The target is a Piwi domain-containing protein from Rhizophagus.

Target sequence: MALLQVDPRQLLYSQCCVKPSFKDGKTVEDTITGLVNGTLSPENIPIMRVCILPDGTMHSLDNRRLYAFKEAINRGGTFKTVTVERSSNLNSLKWKMNNSSSENWSQVVVKFNCRPYRN

Starting antibody Fv, numbered sequentially along each chain: VH: QVQLVQSGAEVKKPGASVKVSCKGSGYRFKVHEVHWVRQAPGQRLEWIGEIFPILLDIKYNQKFKGRVTLTVDISASTAYMELSSLRSEDTAVYYCARLDGPGRLSALDIWGQGTLVTVSS VL: DVVMTQSPLSLPVTPGEPASISCRSSQSLVDSDGNTALNWYLQKPGQSPQLLIYGASNRFSGVPDRFSGSGSGTDFTLKISRVEAEDVGVYYCMQTLQTPYTFGQGTKVEIK

Folding the sequences together gives this model.
Amino acid sequence: MALLQVDPRQLLYSQCCVKPSFKDGKTVEDTITGLVNGTLSPENIPIMRVCILPDGTMHSLDNRRLYAFKEAINRGGTFKTVTVERSSNLNSLKWKMNNSSSENWSQVVVKFNCRPYRN
Amino acid sequence: QVQLVQSGAEVKKPGASVKVSCKGSGYRFKVHEVHWVRQAPGQRLEWIGEIFPILLDIKYNQKFKGRVTLTVDISASTAYMELSSLRSEDTAVYYCARLDGPGRLSALDIWGQGTLVTVSS
Amino acid sequence: DVVMTQSPLSLPVTPGEPASISCRSSQSLVDSDGNTALNWYLQKPGQSPQLLIYGASNRFSGVPDRFSGSGSGTDFTLKISRVEAEDVGVYYCMQTLQTPYTFGQGTKVEIK
Repeated sequence: MALLQVDPRQLLYSQCCVKPSFKDGKTVEDTITGLVNGTLSPENIPIMRVCILPDGTMHSLDNRRLYAFKEAINRGGTFKTVTVERSSNLNSLKWKMNNSSSENWSQVVVKFNCRPYRN
Repeated sequence: QVQLVQSGAEVKKPGASVKVSCKGSGYRFKVHEVHWVRQAPGQRLEWIGEIFPILLDIKYNQKFKGRVTLTVDISASTAYMELSSLRSEDTAVYYCARLDGPGRLSALDIWGQGTLVTVSS
Repeated sequence: DVVMTQSPLSLPVTPGEPASISCRSSQSLVDSDGNTALNWYLQKPGQSPQLLIYGASNRFSGVPDRFSGSGSGTDFTLKISRVEAEDVGVYYCMQTLQTPYTFGQGTKVEIK
């Protein structure tokens, strides 16, 4: 199990949108705010999983966390890197990418009715 | 219109190699698996392997281990299958097919027109 | 390798009558999510295969409702309720549970 230090701004998404809340009911916005003002450390966020492509590009399997990290840095958070776990779960990545309308996975849209994949 | 268009028929001698192309259009080529399947005269369909273009995730039928190579050129939306050390029993129609399906159905929904490869001594 | 066995291998039919094709796998095709990794294809004379049924029982888009699939585990059936002239060709079942993916021998449906 390989852990890496990465700059979240160098990571791509695997989805075109994310919901504004995590499964446990905490909001993505509260996570961003805590990361910006320092009441929440990146180390307190469940570790984000990433897949590394042959060309060296990295995609997150945990898109809400990536969005929160990117936004926190953009809004003036003082951390520059986060610990991520390299995932070999290419099937999960394929499924997300196959079902995403994103052209290059550089951005996501936050929306309540996000359907990150086709049914 | 979603389609896969393959290169033309080939006639080869035993021991040679063949490279068949498969050009996809009308869909996002880079995020759909391309599968290769062959059919010898009068025989059942036989799966050769698969490639996921943007990830370069490749799987081969072990029957062809060491003789088959799958590649892609994403900018040309084209997949390639190269089969080396050809034998007379490799005479077949070679198909490419796209994996797609609503959700998790893993079905080959679009097939190329087929490429006849004839290996004769 | 998962062995797929079809019966009959030849099925002469009269137009308007039903047809039934059996496919049996050497092991269960139910995956860890409870889905069944069994597809049916038709290869009309001189053509590439075309998808009819996926997941054992789901008709692919554009496939007439006279085609239906059933079964689970190791025993599967494709039925054509009223055979039409355009239905002639070779029918194949295919498993996609594990590599190498494998096909049945084919069932040739022809007008008698």

All structures and binding effects described here are computed predictions rather than measurements.

## Round 1: heavy-chain D100A

Heavy-chain D100A, in CDR-H3, leaves predicted affinity essentially unchanged. Neither aspartate nor alanine makes a lasting contact with the target, and a new contact between heavy-chain P102 and target N99 brings no evident benefit. The starting design remains the parent.

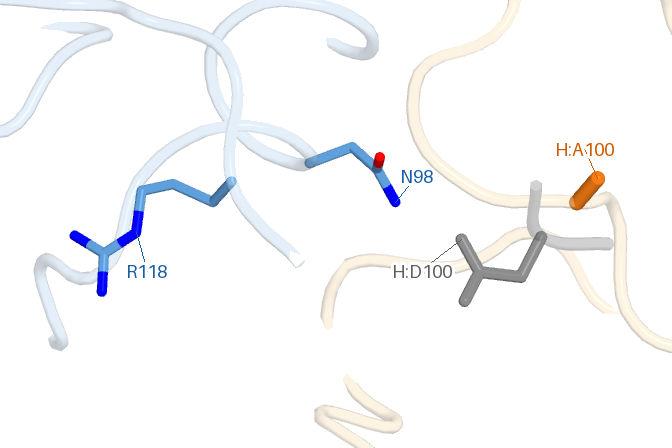
Heavy-chain D100A near target N98 and R118, with the old side chain in gray, the new one in orange and target residues in blue. The close-ups each come from a single predicted structure, whose polar contacts are dashed; only those that persist from model to model count as bonds in the text.

## Round 2: heavy-chain R28F/H32I/D100K/G101Y

Heavy-chain R28F/H32I/D100K/G101Y is predicted to bind far better and becomes the parent. In CDR-H1, R28 hydrogen-bonds to the backbone of target S100 and S102 and touches W105, whereas F28 lies against target loop residues S101, S102, E103 and Y117. Heavy-chain I32 replaces the histidine's hydrogen bond to target N98 with packing.

In CDR-H3, previously unengaged positions join the interface. Heavy-chain K100 hydrogen-bonds to the target N98 side chain and the backbone of N98 and N119, while heavy-chain Y101 rests against W95 and N98 on the target helix. Lysine can donate hydrogen bonds to carbonyls, unlike aspartate or alanine, and the aromatic rings offer broad packing surfaces. Both features plausibly contribute, although this round isolates no single change.

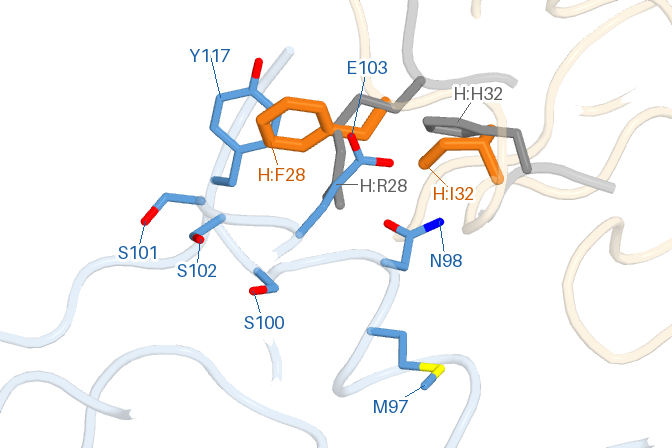
Heavy-chain R28F/H32I with target M97, N98, S100 to E103 and Y117.

## Round 3: heavy-chain K30N/V31L/I32N/K100N

The calculation strongly disfavors heavy-chain K30N/V31L/I32N/K100N, and the parent is kept. In the parent, heavy-chain K30, V31 and I32 contact target E103, M97 and N98, respectively, and heavy-chain K100 bonds to N98 and N119. The variant cannot be placed reliably on the target, so its contacts are unknown. Asparagine may be too short to replace heavy-chain K100, but any of the changes could be responsible.

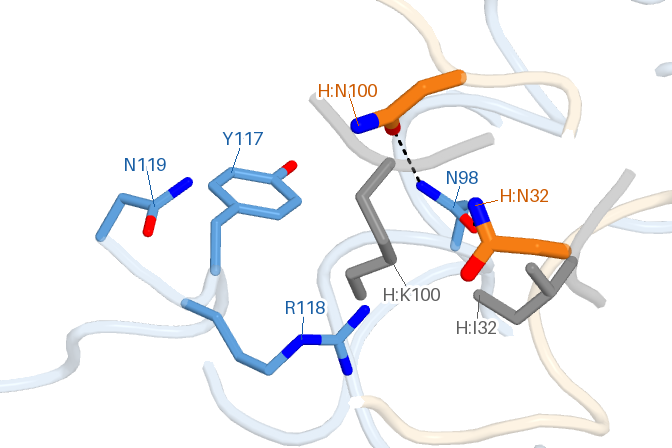
Heavy-chain I32N/K100N with target N98, Y117, R118 and N119.

## Round 4: heavy-chain F28T

Predicted affinity is lower with heavy-chain F28T, which is not retained. Of the target surface covered by phenylalanine (S101, S102, E103 and Y117), threonine reaches only E103. Heavy-chain D57 also loses contact with target L90, and heavy-chain K100 loses its bond to the target N119 backbone. The small side chain appears unable to span these loops.

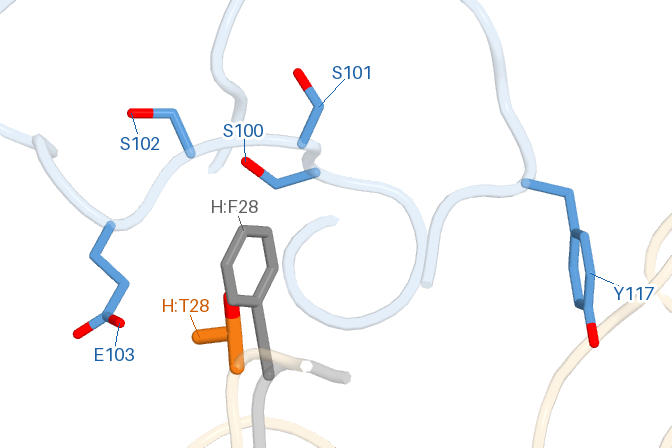
Heavy-chain F28T beside target S100 to E103 and Y117.

## Round 5: heavy-chain F28V

Heavy-chain F28V is expected to hurt binding, so the parent keeps F28. Valine touches target S101 and E103 but misses S102 and Y117, and the contact between heavy-chain D57 and target L90 again disappears. Together with the threonine result, this suggests that the site needs the breadth of the ring and that hydrophobicity alone is insufficient.

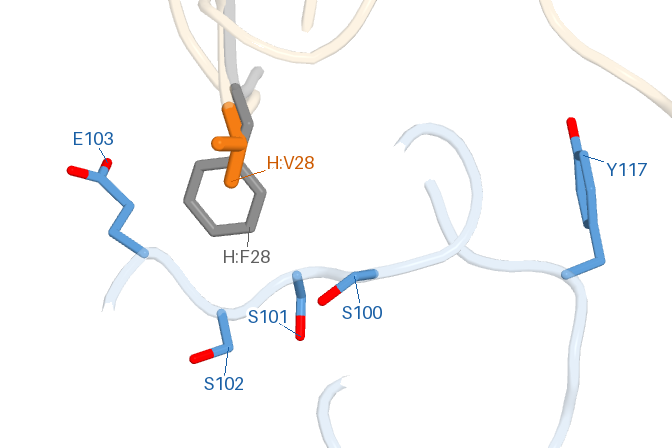
Heavy-chain F28V beside target S100 to E103 and Y117.

## Round 6: heavy-chain K30V

The predicted effect of heavy-chain K30V, in CDR-H1, is negative, and the change is dropped. Lysine lies against target E103, which valine only grazes. Heavy-chain V31, E33 and I54 gain packing with target W105, K94 and M97, respectively, while heavy-chain L55 loses target K94. A nonpolar side chain is probably a poor partner for the glutamate, despite the added packing elsewhere.

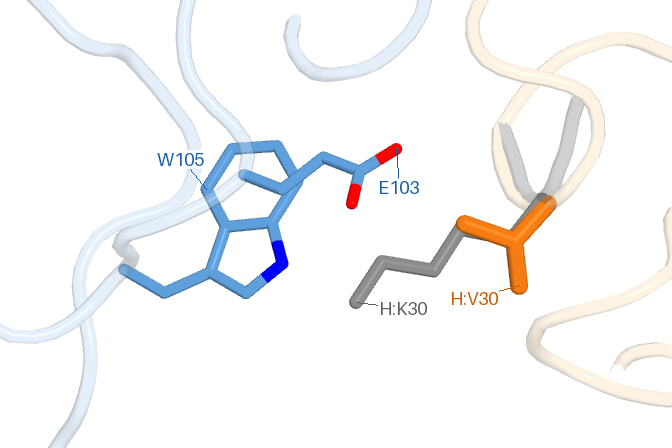
Heavy-chain K30V with target E103 and W105.

## Round 7: heavy-chain K30S

Heavy-chain K30S is favored by the calculation and is carried forward. Serine forms a hydrogen bond with target E103 where lysine only packs, and neighboring heavy-chain V31 regains contact with target W105. Because that W105 contact also appears with the disfavored valine, the hydroxyl's bond to the glutamate is the likelier source of the gain.

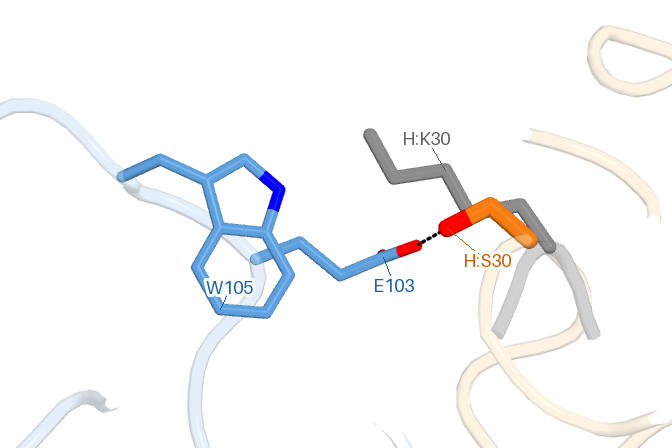
Heavy-chain K30S with target E103 and W105.

## Round 8: heavy-chain Y27H/F28E/F52I/D57N

Heavy-chain Y27H/F28E/F52I/D57N is predicted to bind far worse, leaving the parent in place. No dependable binding orientation emerges, so only the original contacts can be interpreted. Heavy-chain Y27 touches target N119 and heavy-chain F28 covers the loop around target E103. In CDR-H2, F52 lies along target K94 while heavy-chain D57 forms a salt bridge to it. Removing aromatic surface, neutralizing the aspartate and placing an acid near target E103 could each contribute.

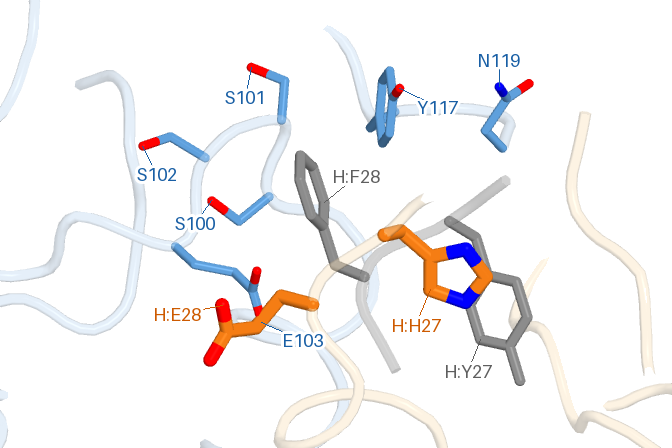
Heavy-chain Y27H/F28E, superimposed on the parent's pose, with target S100 to E103, Y117 and N119.

## Round 9: heavy-chain D57Y

With heavy-chain D57Y, predicted affinity is lower, and aspartate is retained. Aspartate sits against target L90 and K94 and pairs with the lysine's charge, whereas tyrosine only brushes these residues. Heavy-chain K59 no longer lies close to the like charge of target K94, but any relief appears too small to offset the lost salt bridge and packing.

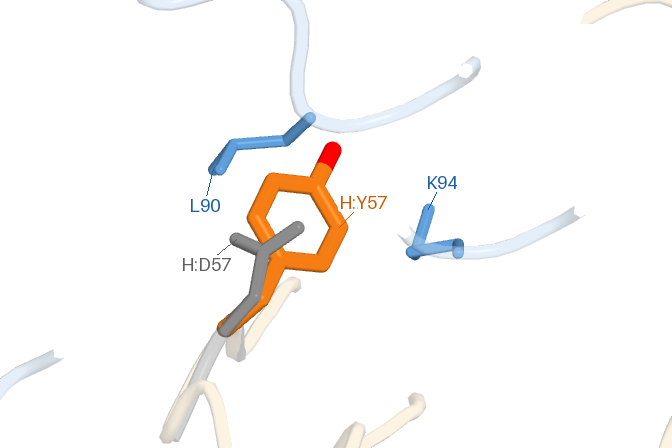
Heavy-chain D57Y with target L90 and K94.

## Round 10: heavy-chain I32L

Heavy-chain I32L has a negative predicted effect and is set aside. Both isomers contact target N98, but with leucine that asparagine loses hydrogen bonds to the heavy-chain L99 backbone and to heavy-chain K100. The shape of isoleucine may help hold target N98 where CDR-H3 can reach it.

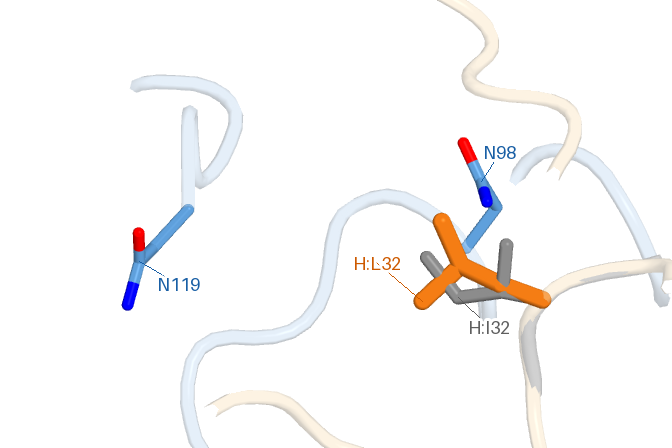
Heavy-chain I32L with target N98 and N119.

## Round 11: heavy-chain R104Y

The calculation is about neutral on heavy-chain R104Y, so the parent stands. Arginine and tyrosine at this CDR-H3 position both lean against target W95, suggesting that either flat group suits the indole ring. Heavy-chain K100 loses its bond to the target N119 backbone without an evident net cost.

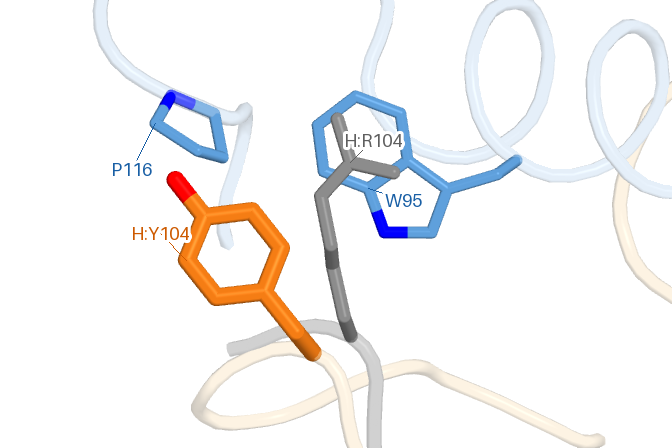
Heavy-chain R104Y with target W95 and P116.

## Round 12: heavy-chain L55A

Heavy-chain L55A, in CDR-H2, is expected to help binding and enters the parent. Leucine contacts target L53, L93 and K94, while alanine touches L90 instead. Around it, heavy-chain E50 gains a salt bridge to target K94, heavy-chain E33 adds packing with that lysine, and heavy-chain I54 reaches target M97. Heavy-chain D57 stops packing against target K94 but keeps its salt bridge. The smaller side chain may let the target helix settle more closely among the binder's acidic residues.

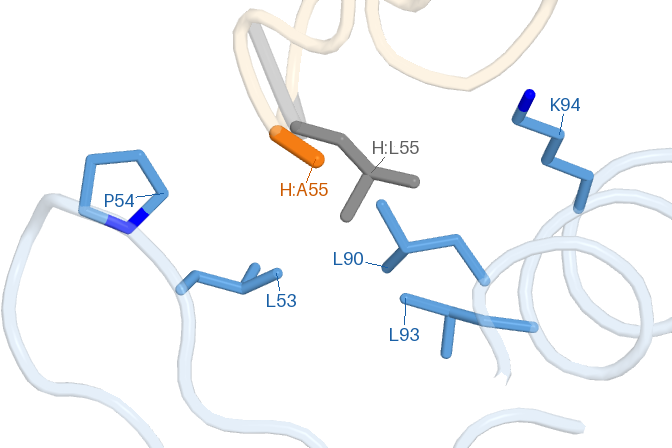
Heavy-chain L55A with target L53, P54, L90, L93 and K94.

## Round 13: heavy-chain Y27W/F28L/E33D/G103R

Predicted affinity is much lower for heavy-chain Y27W/F28L/E33D/G103R, and none of these changes is kept. Heavy-chain W27 and R103 find no stable partner, where their predecessors lightly touch target N119 and N99. Heavy-chain L28 stays on the target loop but trades S101 for S100 and loses Y117. Heavy-chain D33 preserves the salt bridge to target K94, yet the bridge from heavy-chain D57 breaks, and heavy-chain V2 and R98 release target N119. These scattered losses cannot be assigned to one change.

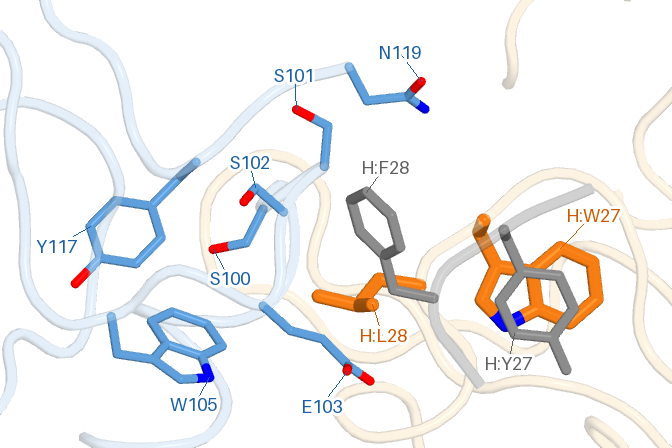
Heavy-chain Y27W/F28L with target S100 to E103, W105, Y117 and N119.

## Round 14: heavy-chain F28N/K100R and light-chain D33E/T96N

Combining heavy-chain F28N/K100R with light-chain D33E/T96N is disfavored by the calculation, and the parent is unchanged. Heavy-chain N28 only skims target S102 and W105 in place of the ring's broad contact, and heavy-chain S30 loses its bond to target E103. Heavy-chain R100 keeps the hydrogen bonds to target N98 and Y117, exchanges N119 for R118 and no longer packs against N98. The light-chain positions, in CDR-L1 and CDR-L3, have no persistent target contact before or after. Loss of the ring would fit rounds 4 and 5, but is not isolated here.

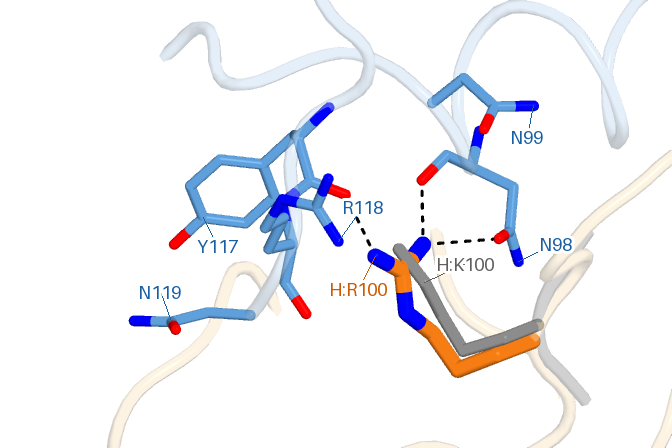
Heavy-chain K100R with target N98, N99, Y117, R118 and N119.

## Final design and target preferences

The best design is the round 12 variant, which carries heavy-chain R28F/K30S/H32I/L55A/D100K/G101Y and is predicted to bind far better than the start.

Final sequence: VH: QVQLVQSGAEVKKPGASVKVSCKGSGYFFSVIEVHWVRQAPGQRLEWIGEIFPIALDIKYNQKFKGRVTLTVDISASTAYMELSSLRSEDTAVYYCARLKYPGRLSALDIWGQGTLVTVSS VL: DVVMTQSPLSLPVTPGEPASISCRSSQSLVDSDGNTALNWYLQKPGQSPQLLIYGASNRFSGVPDRFSGSGSGTDFTLKISRVEAEDVGVYYCMQTLQTPYTFGQGTKVEIK

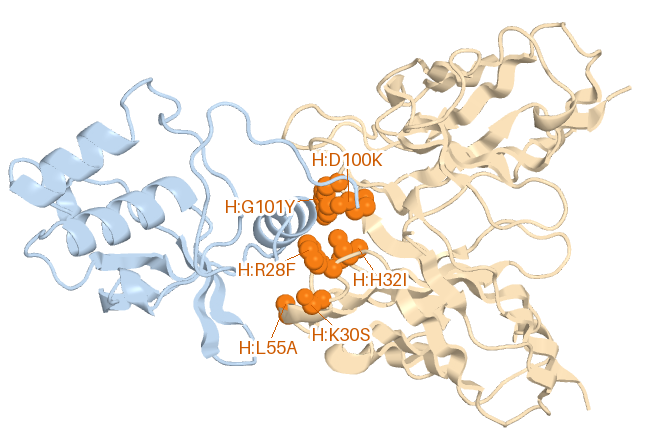
The final complex, with the target in pale blue, the binder in pale orange and side chains that differ from the start as orange spheres.

The predictions favor a heavy-chain interface built around the target helix bearing K94 and N98 and the nearby loops. In CDR-H1, they favor phenylalanine at 28 across target S101 to E103 and Y117, a small hydroxyl side chain at 30 for target E103, and isoleucine at 32 against target N98. Target K94 is best served by acidic heavy-chain E33, E50 and D57, with F52 alongside and a small residue at 55. In CDR-H3, the favored design has a long hydrogen-bond donor at 100 for target N98, Y117 and N119, and an aromatic at 101 against target W95, although these gains are seen only within a combined change.

The predictions argue against small side chains at heavy-chain 28, valine at 30, leucine at 32 or 55, and exchanging the acid at 57 for a bulky neutral residue.